Designing a minibinder against a Calditrichota thioesterase family protein

The starting design is a 66-residue minibinder with three helices, set against a largely hydrophobic face of a thioesterase family protein from a Calditrichota bacterium.

Target sequence: MNLYFRFLKLVLSLFFIKKKHPLDESVMQFRAWPLDCDYNMHVTNARYLSFMDLGRSHLIGQAGLIKKIHQNKFLPIATSVEISYFKEIKPFQRFHLHSRMIFWDEKYWYIRQEFKSGEKLHAVAMVRGLFVKGREKIPFQKIVDLVDETISTPEEPKTVTAWKALLDAKKVSKYQSKSLTD

Starting design: MEKIKFELKKYFGVDFDDDYEPSPMEVVMVALIKVEEETGISIDDMSPEELPFRLFRAVVKILASQ

Modelled complex:
Amino acid sequence: MNLYFRFLKLVLSLFFIKKKHPLDESVMQFRAWPLDCDYNMHVTNARYLSFMDLGRSHLIGQAGLIKKIHQNKFLPIATSVEISYFKEIKPFQRFHLHSRMIFWDEKYWYIRQEFKSGEKLHAVAMVRGLFVKGREKIPFQKIVDLVDETISTPEEPKTVTAWKALLDAKKVSKYQSKSLTD
Amino acid sequence: MEKIKFELKKYFGVDFDDDYEPSPMEVVMVALIKVEEETGISIDDMSPEELPFRLFRAVVKILASQ
């Protein structure tokens, strides 16, 4: 229920978020409640993913993209998530979720998300996704052009290069395993 | 969340696995279409005062129907 409350609050504010450059960081503040935690009194791994969903929605809203993707019938889809956990978030702890579009290529966009409270770094994540319209994959460059045609993707971060290599290795392993079972 | 996956397929042509949980943005995207269908008014033409309320109601209806 607290998660639905946070989502419904976001929905009400979605068109009133002060618009910023699509590459600007989005920041949301949350407070952890006991319902977000397991019996060990720490925020569950699944709940981090739920906060991250809200953070990416806020980033899209802040970038001024919601009406534009609606008008074109584009649908954002997250395809891969990686997250590294450093310090647990305890009940009643206030924290900030930072979300930032860091790179896109011809197919995928990449968003870095960080969970912070004061000087503590709780978790760092990266999310890869795309936009679709029917069966067509829509490059993010087409979407950001709807806001500002002068914006281009940043230089590819080393973390993205490394993650692409990992994800490519997973594809090869999947196909080799399937071939052996055929 | 089977109803929302059916609507995502209907409106966006995307087919999701049985265990996929639709994201908040996917719910919002369906809800915007439903607001236009229910009112007959484009999101672009809807007053800034009315749109958040209608979107909120549409989202609540989607979540409650799951």
């Amino acid at each position: 229920m607290n998660l639905y409350f946070r989502f419904l609050k976001l929905v009400l504010s979605l068109f009133f978020i002060k618009k910023k450059h699509p590459l600007d960081e989005s920041v949301m503040q949350f407070r952890a409640w006991p319902l977000d935690c397991d019996y060990n009194m720490h925020v569950t791994n699944a709940r981090y993913l739920s906060f991250m969903d809200l953070g990416r929605s806020h980033l899209i809203g802040q970038a001024g993209l919601i009406k534009k993707i609606h008008q074109n019938k584009f649908l954002p889809i997250a395809t891969s998530v990686e997250i590294s956990y450093f310090k647990e978030i305890k009940p009643f702890q206030r924290f900030h979720l930072h979300s930032r579009m860091i790179f896109w290529d011809e197919k995928y966009w990449y968003i870095r998300q960080e969970f912070k409270s004061g000087e503590k770094l709780h978790a760092v994540a990266m999310v890869r996704g795309l936009f679709v319209k029917g069966r067509e994959k829509i490059p993010f460059q087409k979407i950001v052009d709807l806001v500002d045609e002068t914006i281009s993707t940043p230089e590819e971060p080393k973390t993205v290069t490394a993650w692409k290599a990992l994800l490519d290795a997973k594809k090869v392993s999947k196909y080799q395993s399937k071939s052996l079972t055929d | 969340m089977e109803k929302i996956k059916f609507e995502l397929k209907k409106y966006f042509g995307v087919d999701f696995d049985d265990d996929y949980e639709p994201s908040p943005m996917e719910v919002v995207m369906v809800a915007l279409i439903k607001v236009e269908e229910e009112t007959g008014i484009s999101i672009d033409d809807m007053s800034p005062e009315e749109l958040p309320f209608r979107l909120f109601r549409a989202v609540v209806k989607i979540l409650a129907s799951q």

Binder helix 1 and the following loop cover the target's strand residues L75 and I77. Helix 2 runs from target F7 and D53 across to H70, and helix 3 lies along the target's N-terminal helix. All structures and binding effects described here are computed, and none has been measured.

1. V14M and M25N change a loop valine touching target L75 and a helix 2 methionine touching target S57 and I60. Built from the starting design, this candidate is predicted to be a much weaker binder. No reliable placement on the target emerges. The short, polar asparagine may fail to cover I60, though the longer side chain at 14 could also be responsible.

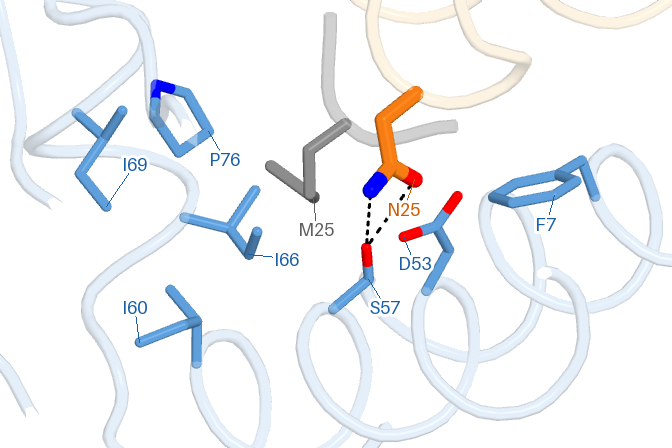
M25N near target S57, I60 and I66, with the old side chain gray, the new one orange and target residues blue. The close-ups each come from a single predicted structure, whose polar contacts are dashed; the text goes by what most predictions agree on, which may be fewer bonds.

2. L51D and F56Q replace helix 3 residues that rest on target F15 and on target L8 and L12, respectively. Taken together, they appear to disfavor predicted binding strongly. The candidate's position is uncertain, plausibly because a charge and an amide make poor partners for a greasy surface.

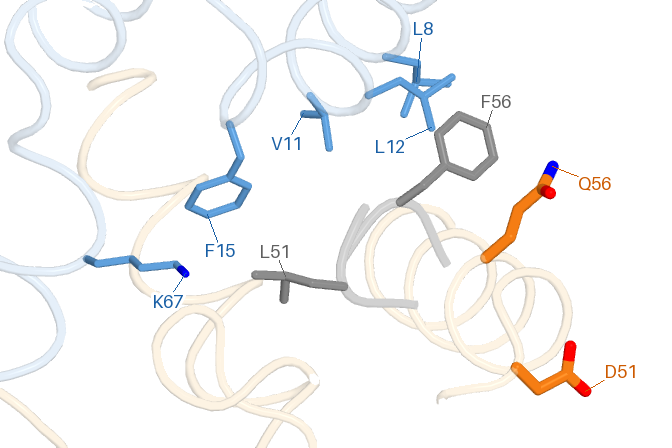
L51D and F56Q, laid onto the earlier design's pose, near target L8, L12 and F15.

3. M29L changes a helix 2 residue lying against target I69, H70 and L75, while F56V shrinks the side chain on target L8 and L12. In this binder, the pair does little to alter predicted binding and is not kept. Binder L29 retains I69 and H70, and V56 retains L12. Both remain hydrophobic, which may explain the tolerance.

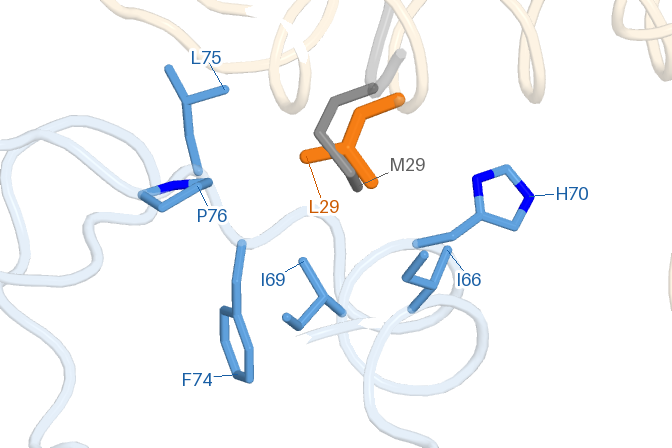
M29L among target I69, H70, L75 and P76.

4. F16K replaces the loop residue covering target L75 and I77, and L32Y enlarges a helix 2 residue touching target F15 and H70. With these edits, predicted affinity falls sharply. Binder K16 makes no lasting contact. Y32 adds target I66, but binder V28 loses target F7 and L14. Lost hydrophobic cover and crowding by the tyrosine are both plausible causes.

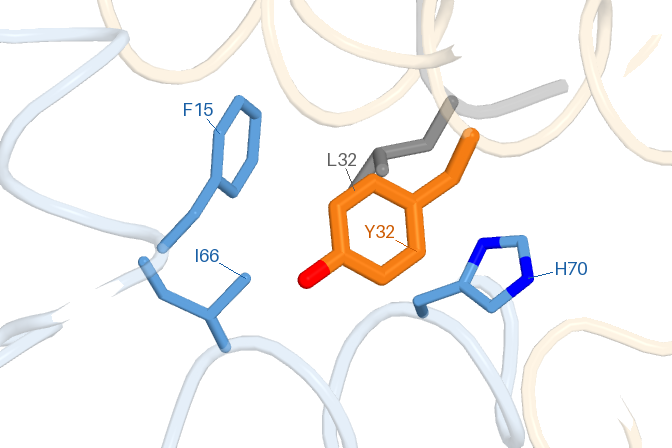
L32Y beside target F15, I66 and H70.

5. L55W and V59I enlarge helix 3 residues that together touch target F7, L8, V11 and F15. Judged against the best design so far, they confer greatly diminished predicted binding. The model finds no dependable arrangement for the complex. These helices may fit too closely for extra bulk, particularly a tryptophan.

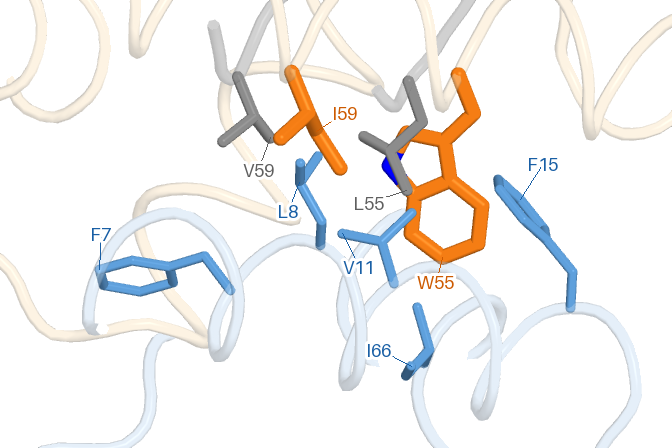
L55W and V59I facing target F7, L8, V11 and F15.

6. P24F replaces the proline early in helix 2 that touches target F7, D53 and L54. It comes with M29L, at the position on target I69, H70 and L75. The pair appears to improve predicted binding, and this becomes the best design so far. Binder F24 packs against F7 and L54 and makes a backbone hydrogen bond to D53, possibly using the NH that proline lacks. L29 trades L75 for target P76, and binder M25 gains target I66. M29L also appeared in the neutral candidate 3, which hints at position 24, but neither edit is tested alone.

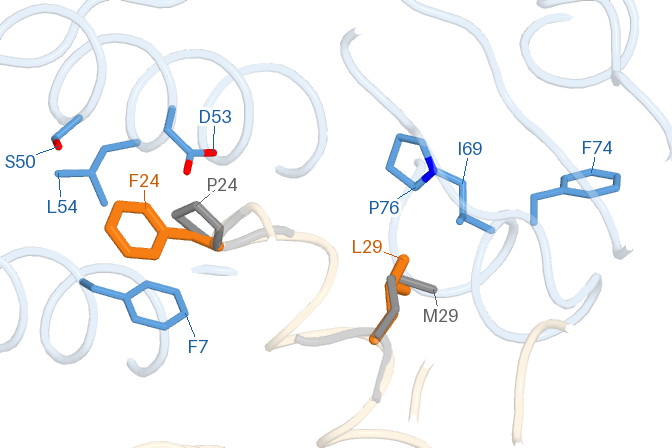
P24F and M29L with target F7, D53, L54, I69 and P76.

7. F12Y changes a helix 1 residue that touches target K73 and L75 and shares a backbone hydrogen bond with target G134. I33R replaces a helix 2 residue that only grazes target H70 and K73. The candidate is predicted to be neither stronger nor weaker, and is set aside. Binder Y12 keeps the packing but not the G134 bond, while R33 hydrogen-bonds to the H70 backbone. The gains and losses may cancel.

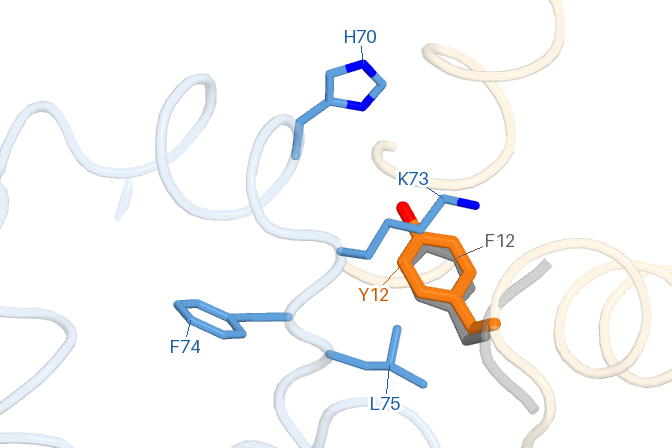
F12Y beside target K73, F74 and L75.

8. L32F and V59Y put rings in place of the leucine on target F15 and H70 and the valine on target F7, L8 and V11. Together they appear to disfavor predicted binding heavily. Binder F32 swaps F15 for target I66, and Y59 reaches target Y4 but gives up L8 and V11. As in candidate 4, binder V28 loses target L14, suggesting that a ring at 32 disturbs nearby packing.

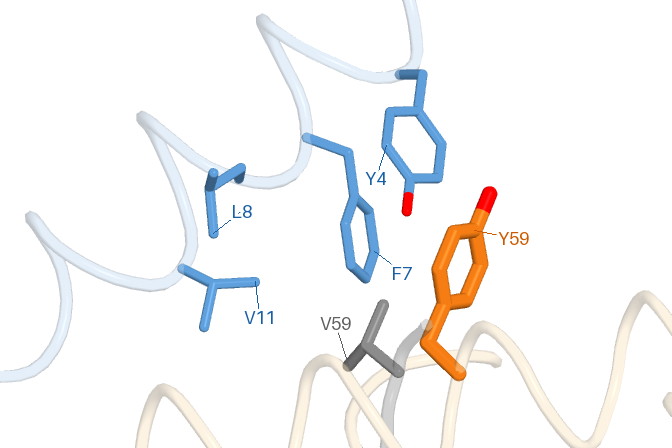
V59Y near target Y4, F7, L8 and V11.

9. I33N changes the residue at the fringe of target H70 and K73, and L51Y the one on target F15. In this binder, they greatly reduce predicted binding. Binder N33 hydrogen-bonds to K73, and Y51 stays on F15. However, binder Y11 now meets H70, while binder L8 and V14 leave target L75. Helix 1 seems to shift, for reasons the local contacts do not explain.

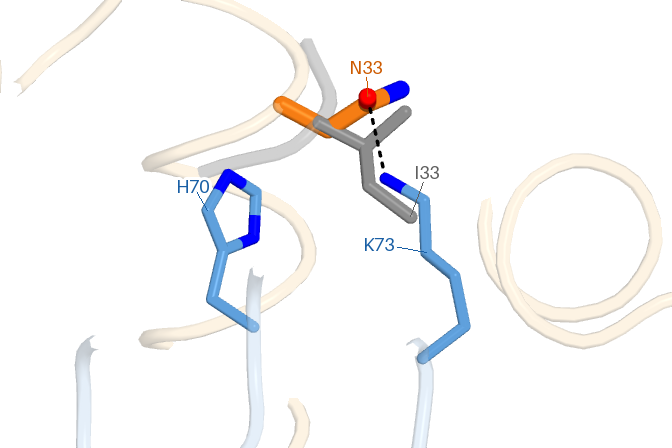
I33N next to target H70 and K73.

10. E26Q neutralizes a helix 2 glutamate lying on target L75, and P52S replaces a helix 3 proline touching target L12 and F16. With the binder so modified, predicted affinity rises, and both edits are carried forward in the new best design so far. Binder Q26 keeps L75 and hydrogen-bonds to the backbone of target P76. An amide can donate to that carbonyl, which a charged glutamate cannot. S52 makes only faint contact, but binder P48 and E49 now reach target F16. Either edit could supply the gain.

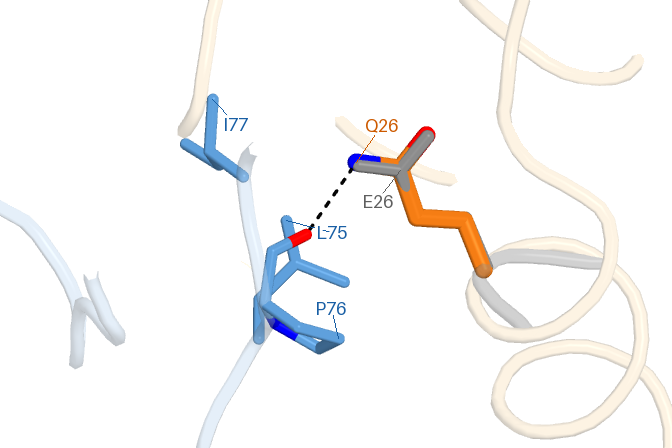
E26Q beside target L75, P76 and I77.

11. Q26E reverts the glutamine that meets target L75 and P76, and L29P replaces the leucine on target I69, H70 and P76. Against the best design so far, they confer much poorer predicted binding. The side-chain bond to P76 disappears, binder P29 touches only L75, and binder F16 leaves target L75 and I77. A mid-helix proline probably distorts helix 2, on top of any cost from the reversion.

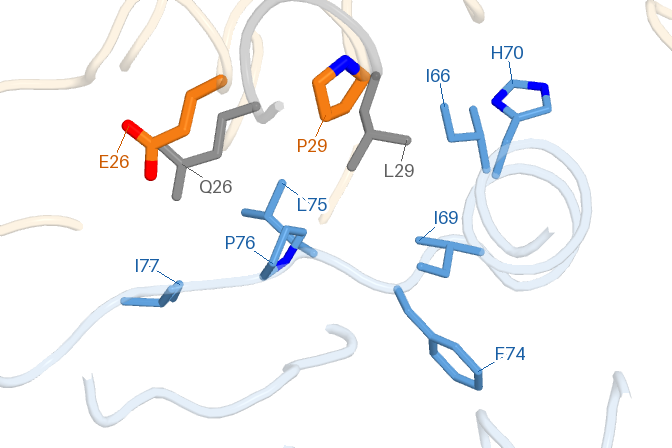
Q26E and L29P near target I69, H70, L75 and P76.

12. E49K and V60M alter helix 3 residues touching target F16 and target L8, respectively. They appear to have little effect on predicted binding and are dropped. Binder K49 only brushes F16, while M60 still rests on L8. Both positions may be peripheral enough to allow some variety.

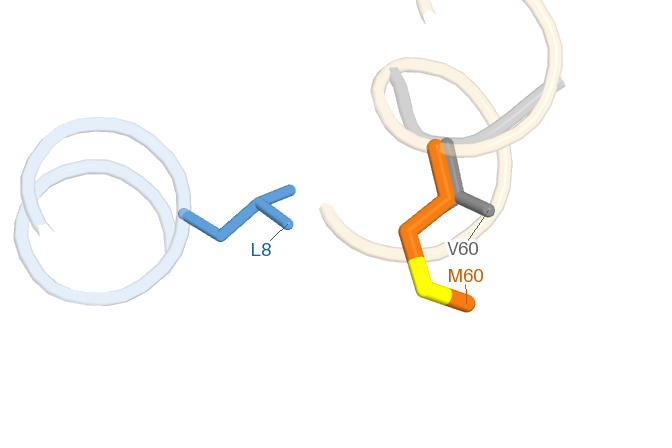
V60M against target L8.

13. Q26W replaces the glutamine at target L75 and P76, and I43R a loop isoleucine on target H70. The resulting candidate is a far weaker binder in the prediction. Binder W26 preserves the P76 hydrogen bond, and R43 forms one with H70. Yet binder F12, F16 and L29 lose target L75, I77 and P76, respectively. The larger side chains may push their neighbors out of place.

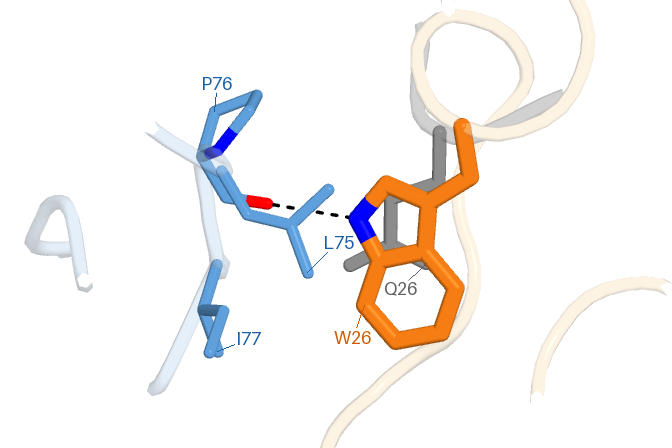
W26 from the Q26W edit, with target L75, P76 and I77.

14. V27I lengthens a helix 2 residue on target F7, and L55T shortens the helix 3 residue on target V11 and F15. Taken together, they appear neutral for predicted binding and are not retained. Both keep their partners, and binder S52 gains a hydrogen bond to the backbone of target L12. Threonine's methyl group may preserve enough packing at 55.

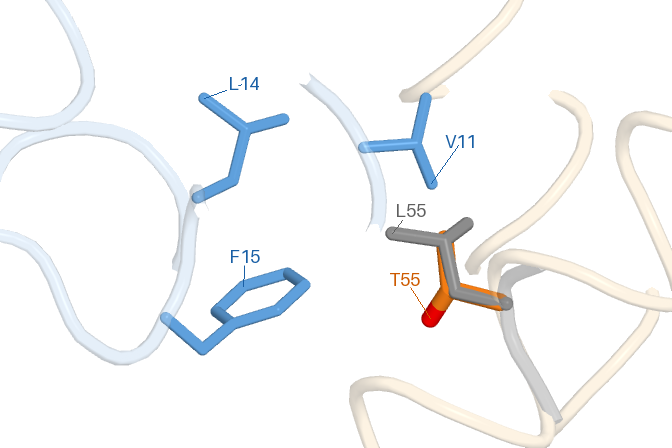
L55T facing target V11, L14 and F15.

15. V27I, again at target F7, is paired with P48D, which changes a helix 3 proline touching target F16. Predicted binding is essentially unaltered, so the best design so far stands. Binder I27 stays on F7, while D48 touches target F15 and F16 and forms a salt bridge with target K67. The cost of stripping water from the charges may offset their attraction.

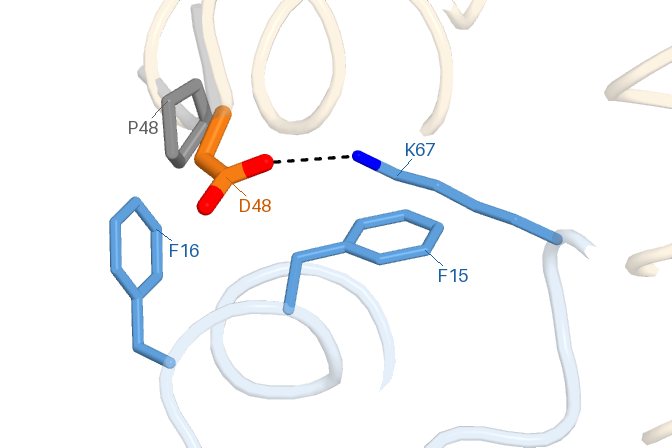
P48D near target F15, F16 and K67.

16. F24V shrinks the residue on target L3, F7, D53 and L54, and V60A the one on target L8. Predicted affinity holds steady, and the edits are not adopted. Binder V24 loses L3, gains target S57 and keeps the backbone bond to D53, while A60 still touches L8. This suggests that the backbone bond matters more at 24 than the ring does.

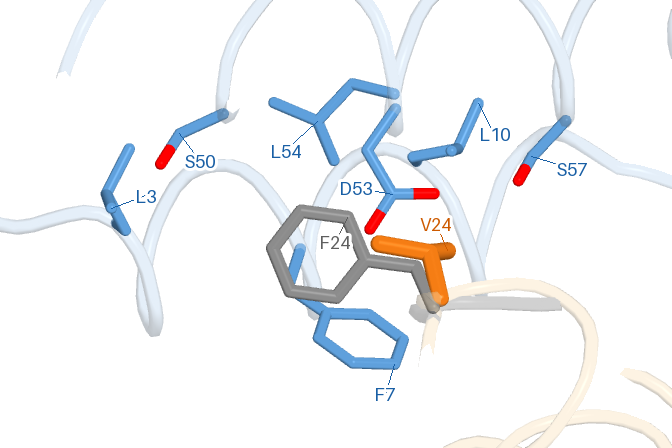
F24V among target L3, F7, D53, L54 and S57.

The best design overall is candidate 10, carrying P24F, E26Q, M29L and P52S. It is predicted to bind far better than the starting design, with a confidently modelled interface.

Final design: MEKIKFELKKYFGVDFDDDYEPSFMQVVLVALIKVEEETGISIDDMSPEELSFRLFRAVVKILASQ

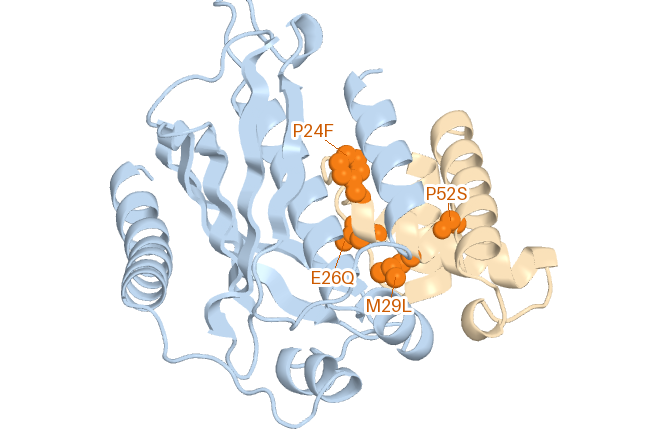
The final complex, with the target pale blue, the binder pale orange and side chains that differ from the start as orange spheres.

The predictions favor continuous hydrophobic cover on this target, although paired edits leave individual contributions uncertain. Binder L8, F12, V14 and F16 cover target L75 and I77, and M25 and L29 meet target I60, I66 and I69. Binder V27, V28, L51, L55, F56 and V59 line the target surface from F7 to F15. Two polar contacts accompany the gains: a backbone bond to target D53 from phenylalanine or valine at 24, and a bond from glutamine at 26 to the target P76 backbone.

Smaller side chains are tolerated at binder positions 55, 56 and 60, and extra polar contacts at the rim bring no clear predicted benefit. The predictions argue against large rings at 26, 32, 51, 55 and 59, proline at 29, and charged or amide side chains at 16, 25, 51 and 56.